The target is a glycoside hydrolase family 125 protein from Lactococcus.

Target sequence: MNTIRLSMESRKSIFRIETLSEEINPEWAIVFRNCFKDPLVDYLENKEKNRVCQLLQGSSTKWLQRSAMQASLYLPLASNDEMIREMIAHVLKQHFEFVNTSYSSVEINGEERSKAELYRLSYPLQLAYLFYLRTEDISQFSLLFTSASSRILALWEKELDRVRQKGYS

Starting minibinder sequence: MASPFILLIAFLKLVFGKDDPAVKFDLDEEEQEEVEKLYEKLAIKDPEKKKKTKKKRKELQKEVEGLFLN

The two are predicted to dock like this:
Amino acid sequence: MNTIRLSMESRKSIFRIETLSEEINPEWAIVFRNCFKDPLVDYLENKEKNRVCQLLQGSSTKWLQRSAMQASLYLPLASNDEMIREMIAHVLKQHFEFVNTSYSSVEINGEERSKAELYRLSYPLQLAYLFYLRTEDISQFSLLFTSASSRILALWEKELDRVRQKGYS
Amino acid sequence: MASPFILLIAFLKLVFGKDDPAVKFDLDEEEQEEVEKLYEKLAIKDPEKKKKTKKKRKELQKEVEGLFLN
Repeated sequence: MNTIRLSMESRKSIFRIETLSEEINPEWAIVFRNCFKDPLVDYLENKEKNRVCQLLQGSSTKWLQRSAMQASLYLPLASNDEMIREMIAHVLKQHFEFVNTSYSSVEINGEERSKAELYRLSYPLQLAYLFYLRTEDISQFSLLFTSASSRILALWEKELDRVRQKGYS
Repeated sequence: MASPFILLIAFLKLVFGKDDPAVKFDLDEEEQEEVEKLYEKLAIKDPEKKKKTKKKRKELQKEVEGLFLN
């Protein structure tokens, strides 16, 4: 895996963890490469193959939670590495596009969602905030973000209204 | 092959220990089962190997903690 386009600080961190893992158990190093190093290399070589951005099949927000958690692992490196900043910003764009596409209208079909599904919509918002705190980058607060956050708030507000009016349905 | 997310959870549990509060994650039943299978396959069980690697495992913990948990 080629990490040469990353900052020196990022490469040193990855190298130290990989080397220590290898010395302890070569299988641990394989796991680390697959979960941390490979997604970075995939993004650097081809943004469309970025496993952090990969959409899993399904209708739930579990993918958003997992993708946001995976991307947040790179946040400590983002302050000193433009390539990692660009990757996280791209992941956030994918998250907001998913929200805007998947929740494009207010209750047209009368869909009901679990409390866990609605809660998981908070993960892209949290990642956007933490990304700002680490990098001072504001590019993630785009029109896509504004639209997605408004839809999320509308969904949460609708669920609160539904709970309050439970006796009338 | 397990997803990068599942591999990450397994890696953190291998490094810090299965029961460490820092590596408790809200996983569904299928995810928990995948992580447990990986952990059991990859955890160091041999007491002599555990002794031999103790210093390096502590060093790895510090590096991973600095990267993932600060």

All structures and outcomes described here are computational predictions, and none comes from an experiment.

## Round 1: F11W, K49R, K56E

Together, F11W, K49R and K56E make a far poorer predicted binder than the starting design, which remains the reference, the best design so far. In the reference, binder Phe11 in helix 1 rests against target Ile17, Val31 and Phe32. In helix 3, Lys49 only grazes target Ile24, while Lys56 lies against it and forms a salt bridge with target Glu23. The variant cannot be placed reliably, so its contacts are unknown. Glu56 could repel Glu23, but no single mutation can be blamed.

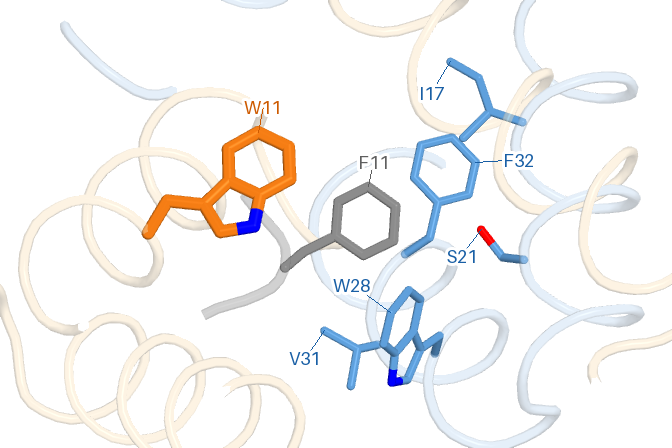
F11W, with the variant laid onto the earlier design's pose, showing the old side chain in gray, the new one in orange and target Ile17, Ser21, Trp28, Val31 and Phe32 in blue. Throughout, dashed lines are the polar contacts of just the one model drawn; a bond that most other predictions lack is treated as absent in the text.

## Round 2: L14I

L14I leaves predicted binding essentially unchanged and is not kept. Either side chain at this helix 1 position leans on target Trp28, and binder Leu42 picks up a contact with target Val31. The indole ring seems indifferent to where its hydrophobic neighbour branches.

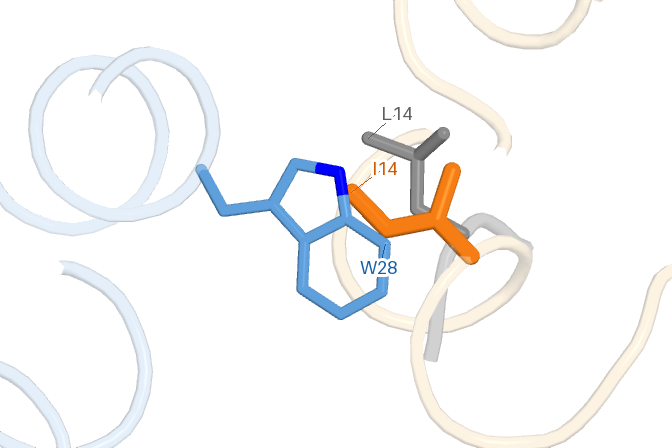
L14I beside target Trp28.

## Round 3: F11Y

With F11Y, the predicted effect is neutral, and the reference stands. The binder's ring still meets target Val31 and Phe32, but it loses Ile17 and gains a hydrogen bond to Ser21. That bond may just repay the cost of bringing a hydroxyl into nonpolar surroundings.

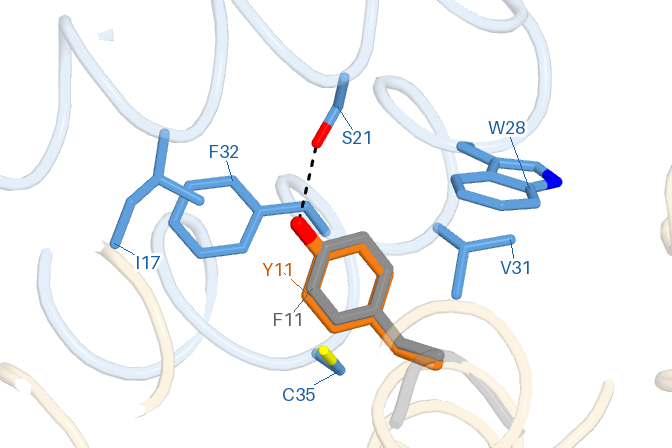
F11Y among target Ile17, Ser21, Trp28, Val31 and Phe32.

## Round 4: L42V

L42V is about as likely to bind as the reference, by the model, and is set aside. Binder Leu42 in helix 2 touches target Glu27 and hydrogen-bonds through its backbone to target Asn25 and Trp28. Valine keeps all of this and also packs against Trp28. Backbone bonds need no particular side chain, which may explain the tolerance.

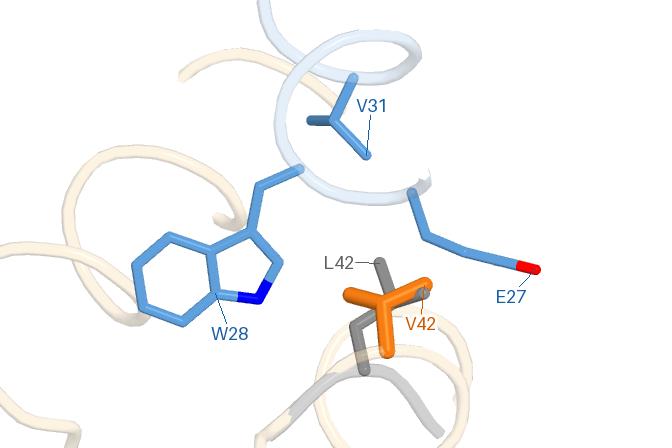
L42V near target Glu27, Trp28 and Val31.

## Round 5: L8K, D26E, L60Y

The combination of L8K, D26E and L60Y is expected to be a much weaker binder and is discarded. Binder Lys8 keeps leucine's contacts with target Cys35 and Leu73 and bonds to the backbone of Met69, while loop residue 26 stays peripheral. In helix 3, Tyr60 retains leucine's partners, target Ile17, Leu20, Ile24 and Trp28, and adds a hydrogen bond to Ser21. Binder Pro4 and Thr53 lose target Arg51 and Ile24, respectively.

Crowding at position 60 or partial burial of the Lys8 charge could outweigh the new bonds, though these causes cannot be separated.

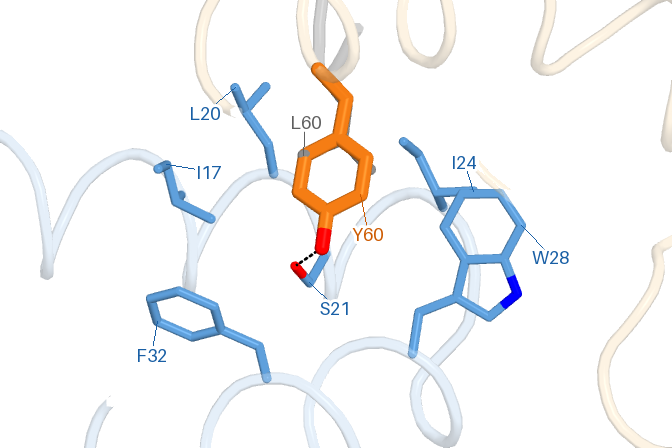
L60Y surrounded by target Ile17, Leu20, Ser21, Ile24, Trp28 and Phe32.

## Round 6: P4K, F11W, L14Y

P4K, F11W and L14Y jointly give a predicted binder on a par with the reference, which is retained. Binder position 4 moves from target Arg51 to Cys35, Trp11 exchanges Ile17 for Trp28, and Tyr14 stays on Trp28. Binder Asp26 gains hydrogen bonds to target Tyr119 and Tyr123, while Leu7, Leu8 and Leu42 shed some packing.

Since Trp11 is accommodated here, the mutations at positions 49 and 56 become the likelier causes of the drop in round 1.

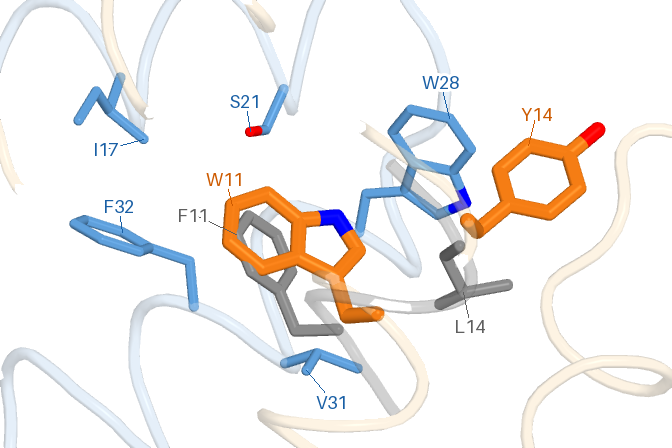
F11W and L14Y with target Ile17, Ser21, Trp28, Val31 and Phe32.

## Round 7: L42Y

L42Y is predicted neither to stabilize nor to destabilize the complex appreciably, so it is not adopted. Binder Tyr42 preserves the backbone hydrogen bonds and the contact with target Glu27, and its ring extends to Val31. A larger side chain thus does no more than a smaller one, consistent with the backbone mattering most here.

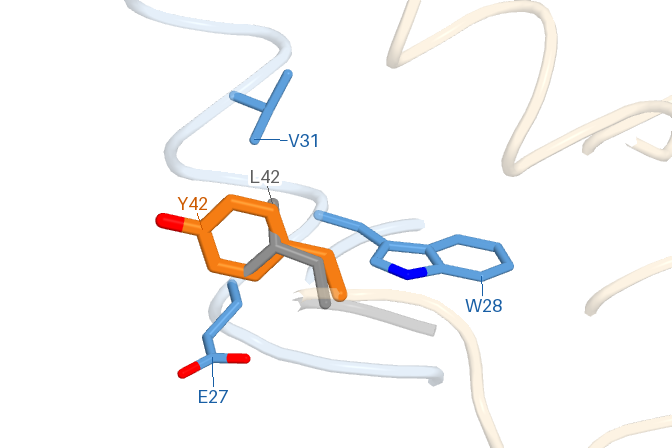
L42Y near target Glu27, Trp28 and Val31.

## Round 8: R57Y

After R57Y, expected binding is much the same, and the reference holds. Arginine and tyrosine at this helix 3 position both lie against target Ile24 and Trp28. The binder's arginine probably contributes the nonpolar surface of its long side chain more than its charge, and a ring can supply that too.

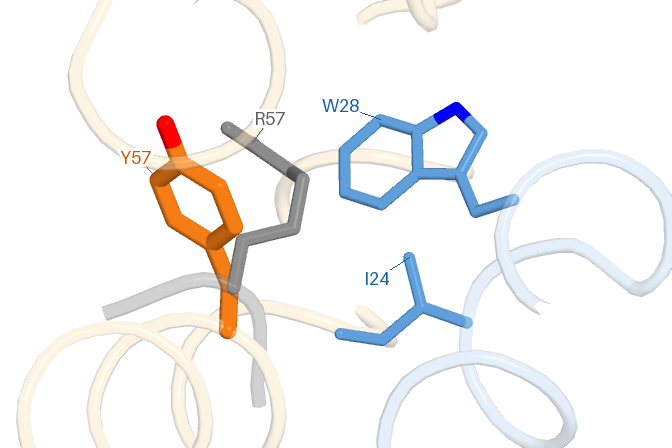
R57Y against target Ile24 and Trp28.

## Round 9: K56Q

K56Q has no clear predicted effect and is not carried forward. Binder Gln56 still touches target Ile24 but gives up both the packing and the salt bridge with Glu23. The bridge therefore appears dispensable. If K56E did harm in round 1, repulsion between like charges is a better explanation than the missing bridge alone.

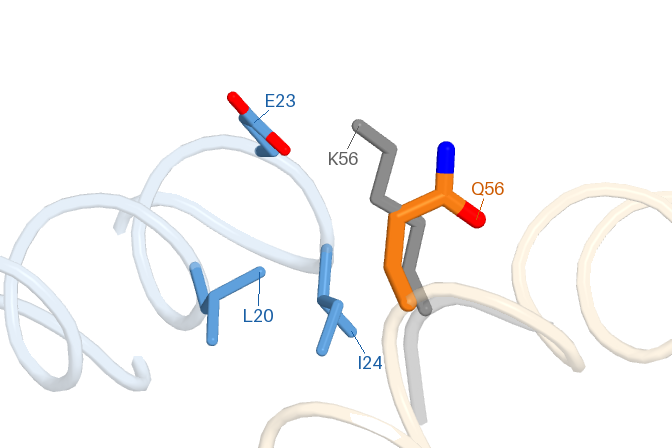
K56Q beside target Leu20, Glu23 and Ile24.

## Round 10: F5Y, L14P, R57V

A variant bearing F5Y, L14P and R57V is no more or less likely to bind, by the model, and the reference stays. In helix 1, binder Tyr5 keeps phenylalanine's contact with target Met69 but loses Arg66. Pro14 remains on target Trp28, and Val57 on Ile24 and Trp28. Binder Phe11, Val15 and Leu42 also close onto Trp28, perhaps compensating for the smaller side chains. Proline usually disrupts a helix, and the contacts do not reveal why it is tolerated.

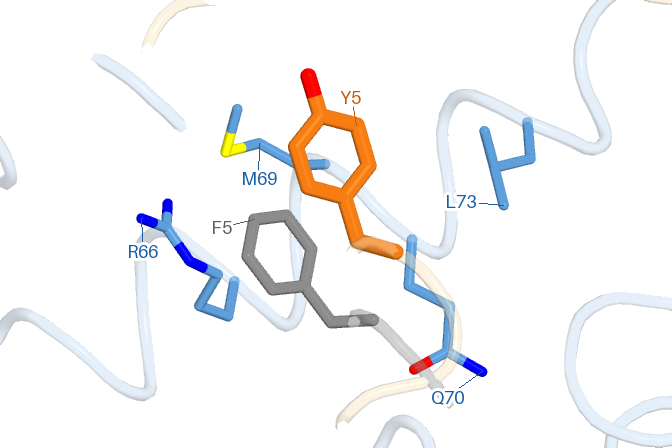
F5Y with target Arg66, Met69, Gln70 and Leu73.

## Round 11: F5Y, L7F, L8D

For F5Y, L7F and L8D together, the predicted effect is negligible, and none is kept. Binder Tyr5 now retains target Arg66 and Met69 and gains a backbone hydrogen bond to Gln70. Phe7 keeps leucine's contacts with target Val31 and Cys35 but loses Asn34. Asp8 stays against Cys35 and Leu73 and hydrogen-bonds to Gln70, which may offset the cost of placing a carboxylate there. Charge at position 8 is therefore not, in itself, a sufficient explanation for round 5.

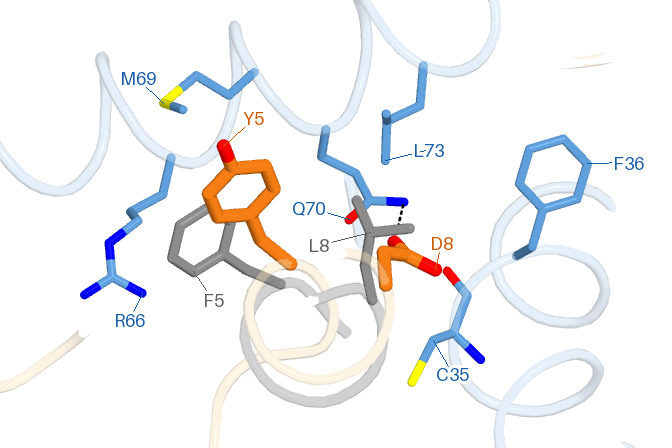
F5Y and L8D near target Cys35, Arg66, Met69, Gln70 and Leu73.

## Round 12: L67I

L67I yields an equivalent predicted binder and leaves the reference in place. Binder Leu67, near the end of helix 3, contacts target Ile17, Phe36 and Leu77, whereas isoleucine no longer reaches Leu77. Rearranging the same aliphatic bulk seems to matter little on this hydrophobic patch.

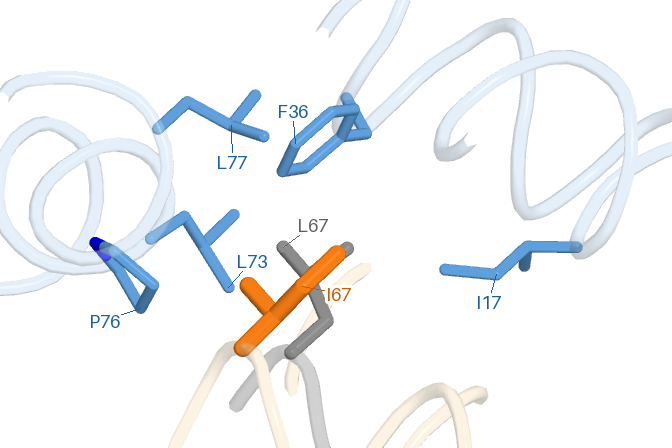
L67I among target Ile17, Phe36, Leu73, Pro76 and Leu77.

## Round 13: F5W, L7F, L42F

Introducing F5W, L7F and L42F leaves the complex about as stable in the prediction, so the reference is unchanged. Binder Trp5 and Phe7 meet the same target residues as their predecessors. Phe42 keeps its backbone bonds and reaches target Val31, as tyrosine did. The larger rings find little new surface, which may be why they bring no benefit.

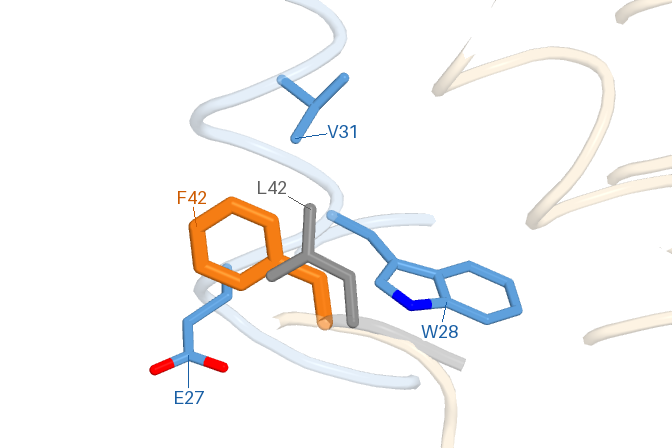
L42F near target Glu27, Trp28 and Val31.

## Round 14: F68L

With F68L, the design is expected to bind about as strongly as before, and the mutation is dropped. In helix 3, binder Phe68 spans target Phe36 and Leu73, while leucine meets only Phe36. The neighbouring binder Leu67 gains target Ser13. A smaller hydrophobic residue apparently covers enough of this site.

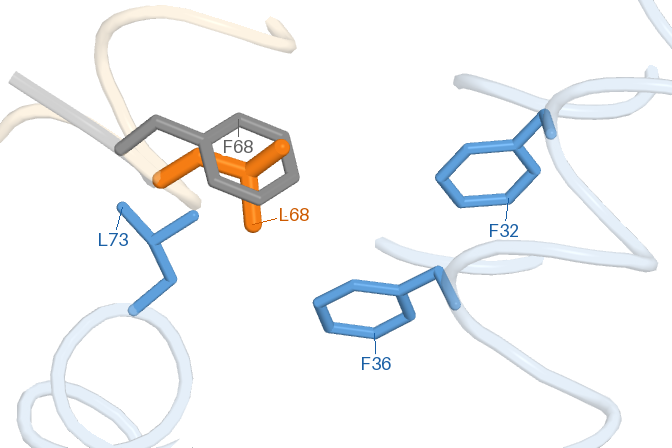
F68L beside target Phe32, Phe36 and Leu73.

## Round 15: L7A, I44P, L69F

L7A, I44P and L69F produce no appreciable change in predicted binding and are set aside. Binder Ala7 loses target Val31 but keeps Asn34 and Cys35, and binder Met1 and Ala2 come into contact with Asn34. In the loop after helix 2, Pro44 only brushes target Trp28, against which isoleucine had packed. Position 69 makes no lasting contact with either side chain. Bulk at positions 7 and 44 looks expendable, unless the new N-terminal contacts mask its loss.

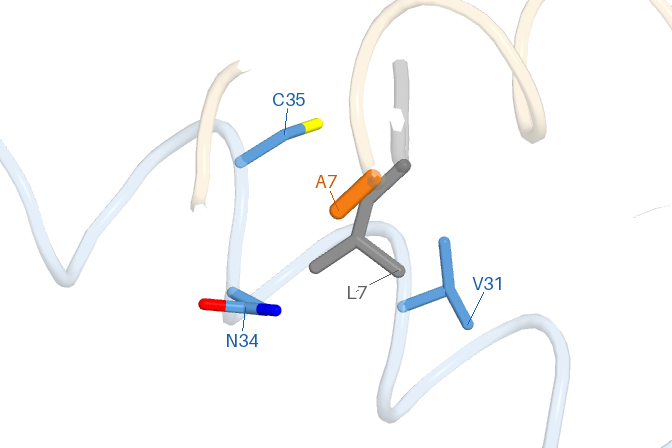
L7A with target Val31, Asn34 and Cys35.

## Round 16: L67Y

L67Y is predicted to stabilize the complex and becomes the reference. Binder Tyr67 keeps target Phe36, trades Ile17 and Leu77 for Ser10, Ile14 and Pro76, and hydrogen-bonds to the backbone of Leu73. Binder Phe68 takes up the contact with Ile17, and Glu63 bonds to target Ser13, although Asn70 loses its backbone bond to target Arg134.

As the only change, this mutation earns the credit. Tyrosine probably succeeds because its ring reaches surface that leucine and isoleucine miss while its hydroxyl finds a polar partner.

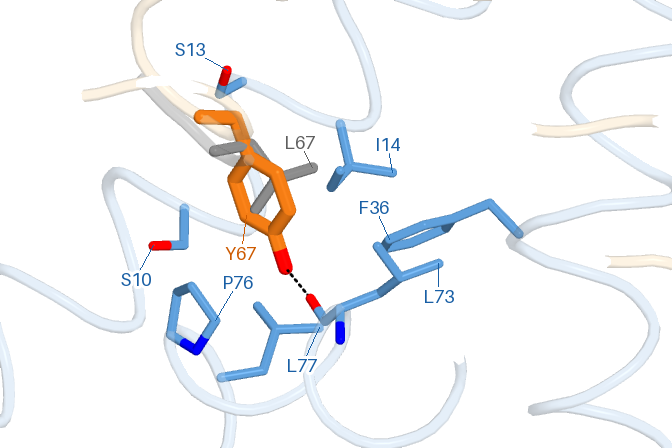
L67Y among target Ser10, Ser13, Ile14, Phe36, Leu73, Pro76 and Leu77.

## Round 17: M1S, L7Q, V23F

Added to the Tyr67 design, M1S, L7Q and V23F have a neutral predicted effect and are not retained. Binder positions 1 and 23, both in loops, make no steady contact before or after. Gln7 loses target Cys35, keeps Val31 and Asn34, and hydrogen-bonds to the latter, an apparently even exchange of packing for polar contact. Binder Tyr67 shifts from target Ser10 toward Leu77, and Glu63 loses its bond to Ser13.

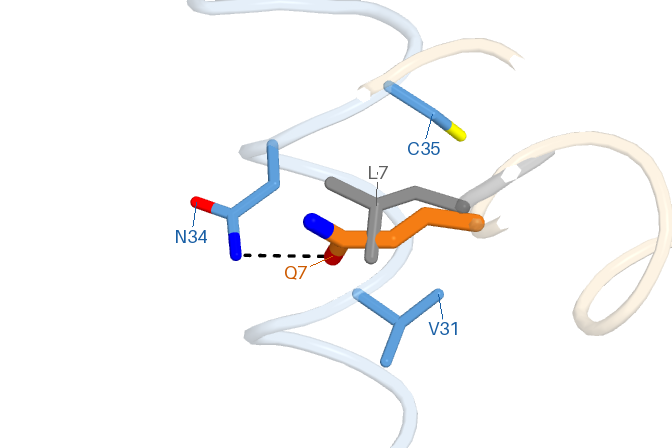
L7Q with target Val31, Asn34 and Cys35.

## Round 18: F5I, L7Q, L8F

F5I, L7Q and L8F together give a better predicted binder than the Tyr67 design, and the variant becomes the reference. Binder Ile5 keeps target Arg66 and Met69 and adds Gln70. Gln7 leaves Val31 and Cys35 and hydrogen-bonds to Asn34, while Phe8 takes over leucine's place against Cys35 and Leu73. Binder Pro4 gains target Cys35, and Lys56 gains Leu20.

Helix 1 may fit more closely with a compact residue at position 5 and a ring at 8. L7Q brought no gain with its round 17 partners, which hints at a role for the other two mutations, but none is tested alone.

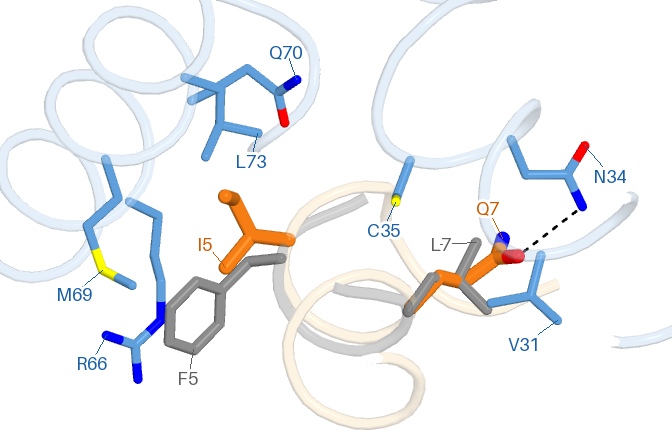
F5I and L7Q with target Val31, Asn34, Cys35, Arg66, Met69, Gln70 and Leu73.

## The design and its target

The best design overall carries F5I, L7Q, L8F and L67Y. It is expected to be a stronger binder than the starting design, and its interface is modelled with confidence.

Final sequence: MASPIIQFIAFLKLVFGKDDPAVKFDLDEEEQEEVEKLYEKLAIKDPEKKKKTKKKRKELQKEVEGYFLN

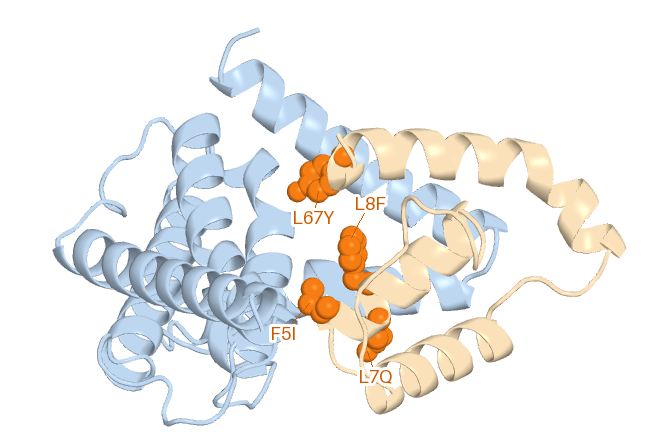
The whole final complex, with the target in pale blue, the binder in pale orange and the side chains that differ from the start as orange spheres.

The predictions favor a binder that covers the target's hydrophobic helical face, including Ile17, Ile24, Trp28, Phe32, Phe36 and Leu73. Binder helix 1 does this with Phe8 and an aromatic residue at position 11, and helix 3 with Leu60, Val64 and a hydrophobic residue at 68. The clearest preference is for tyrosine at 67, combining reach with a hydrogen bond to the target backbone. Ile5, Gln7 and Phe8 are favored as a set.

Binder position 42 offers backbone hydrogen bonding and accepts small or large hydrophobic side chains, while 14 and 57 accept varied residues that can lie against target Trp28. Around this core, binder Asp28 and Glu31 pair with target Lys62, Glu31 also with Arg66, and Glu59 and Glu63 with Arg16, although these salt bridges are untested by mutation.

The predictions argue against the combinations K49R with K56E and L8K with D26E and L60Y. Within them, an acid facing target Glu23 and extra bulk at binder position 60 are plausible but unproven liabilities. Larger rings or additional hydrogen bonds do not in themselves improve predicted binding; the gains appear to come where a side chain's shape and polar groups match the local surface.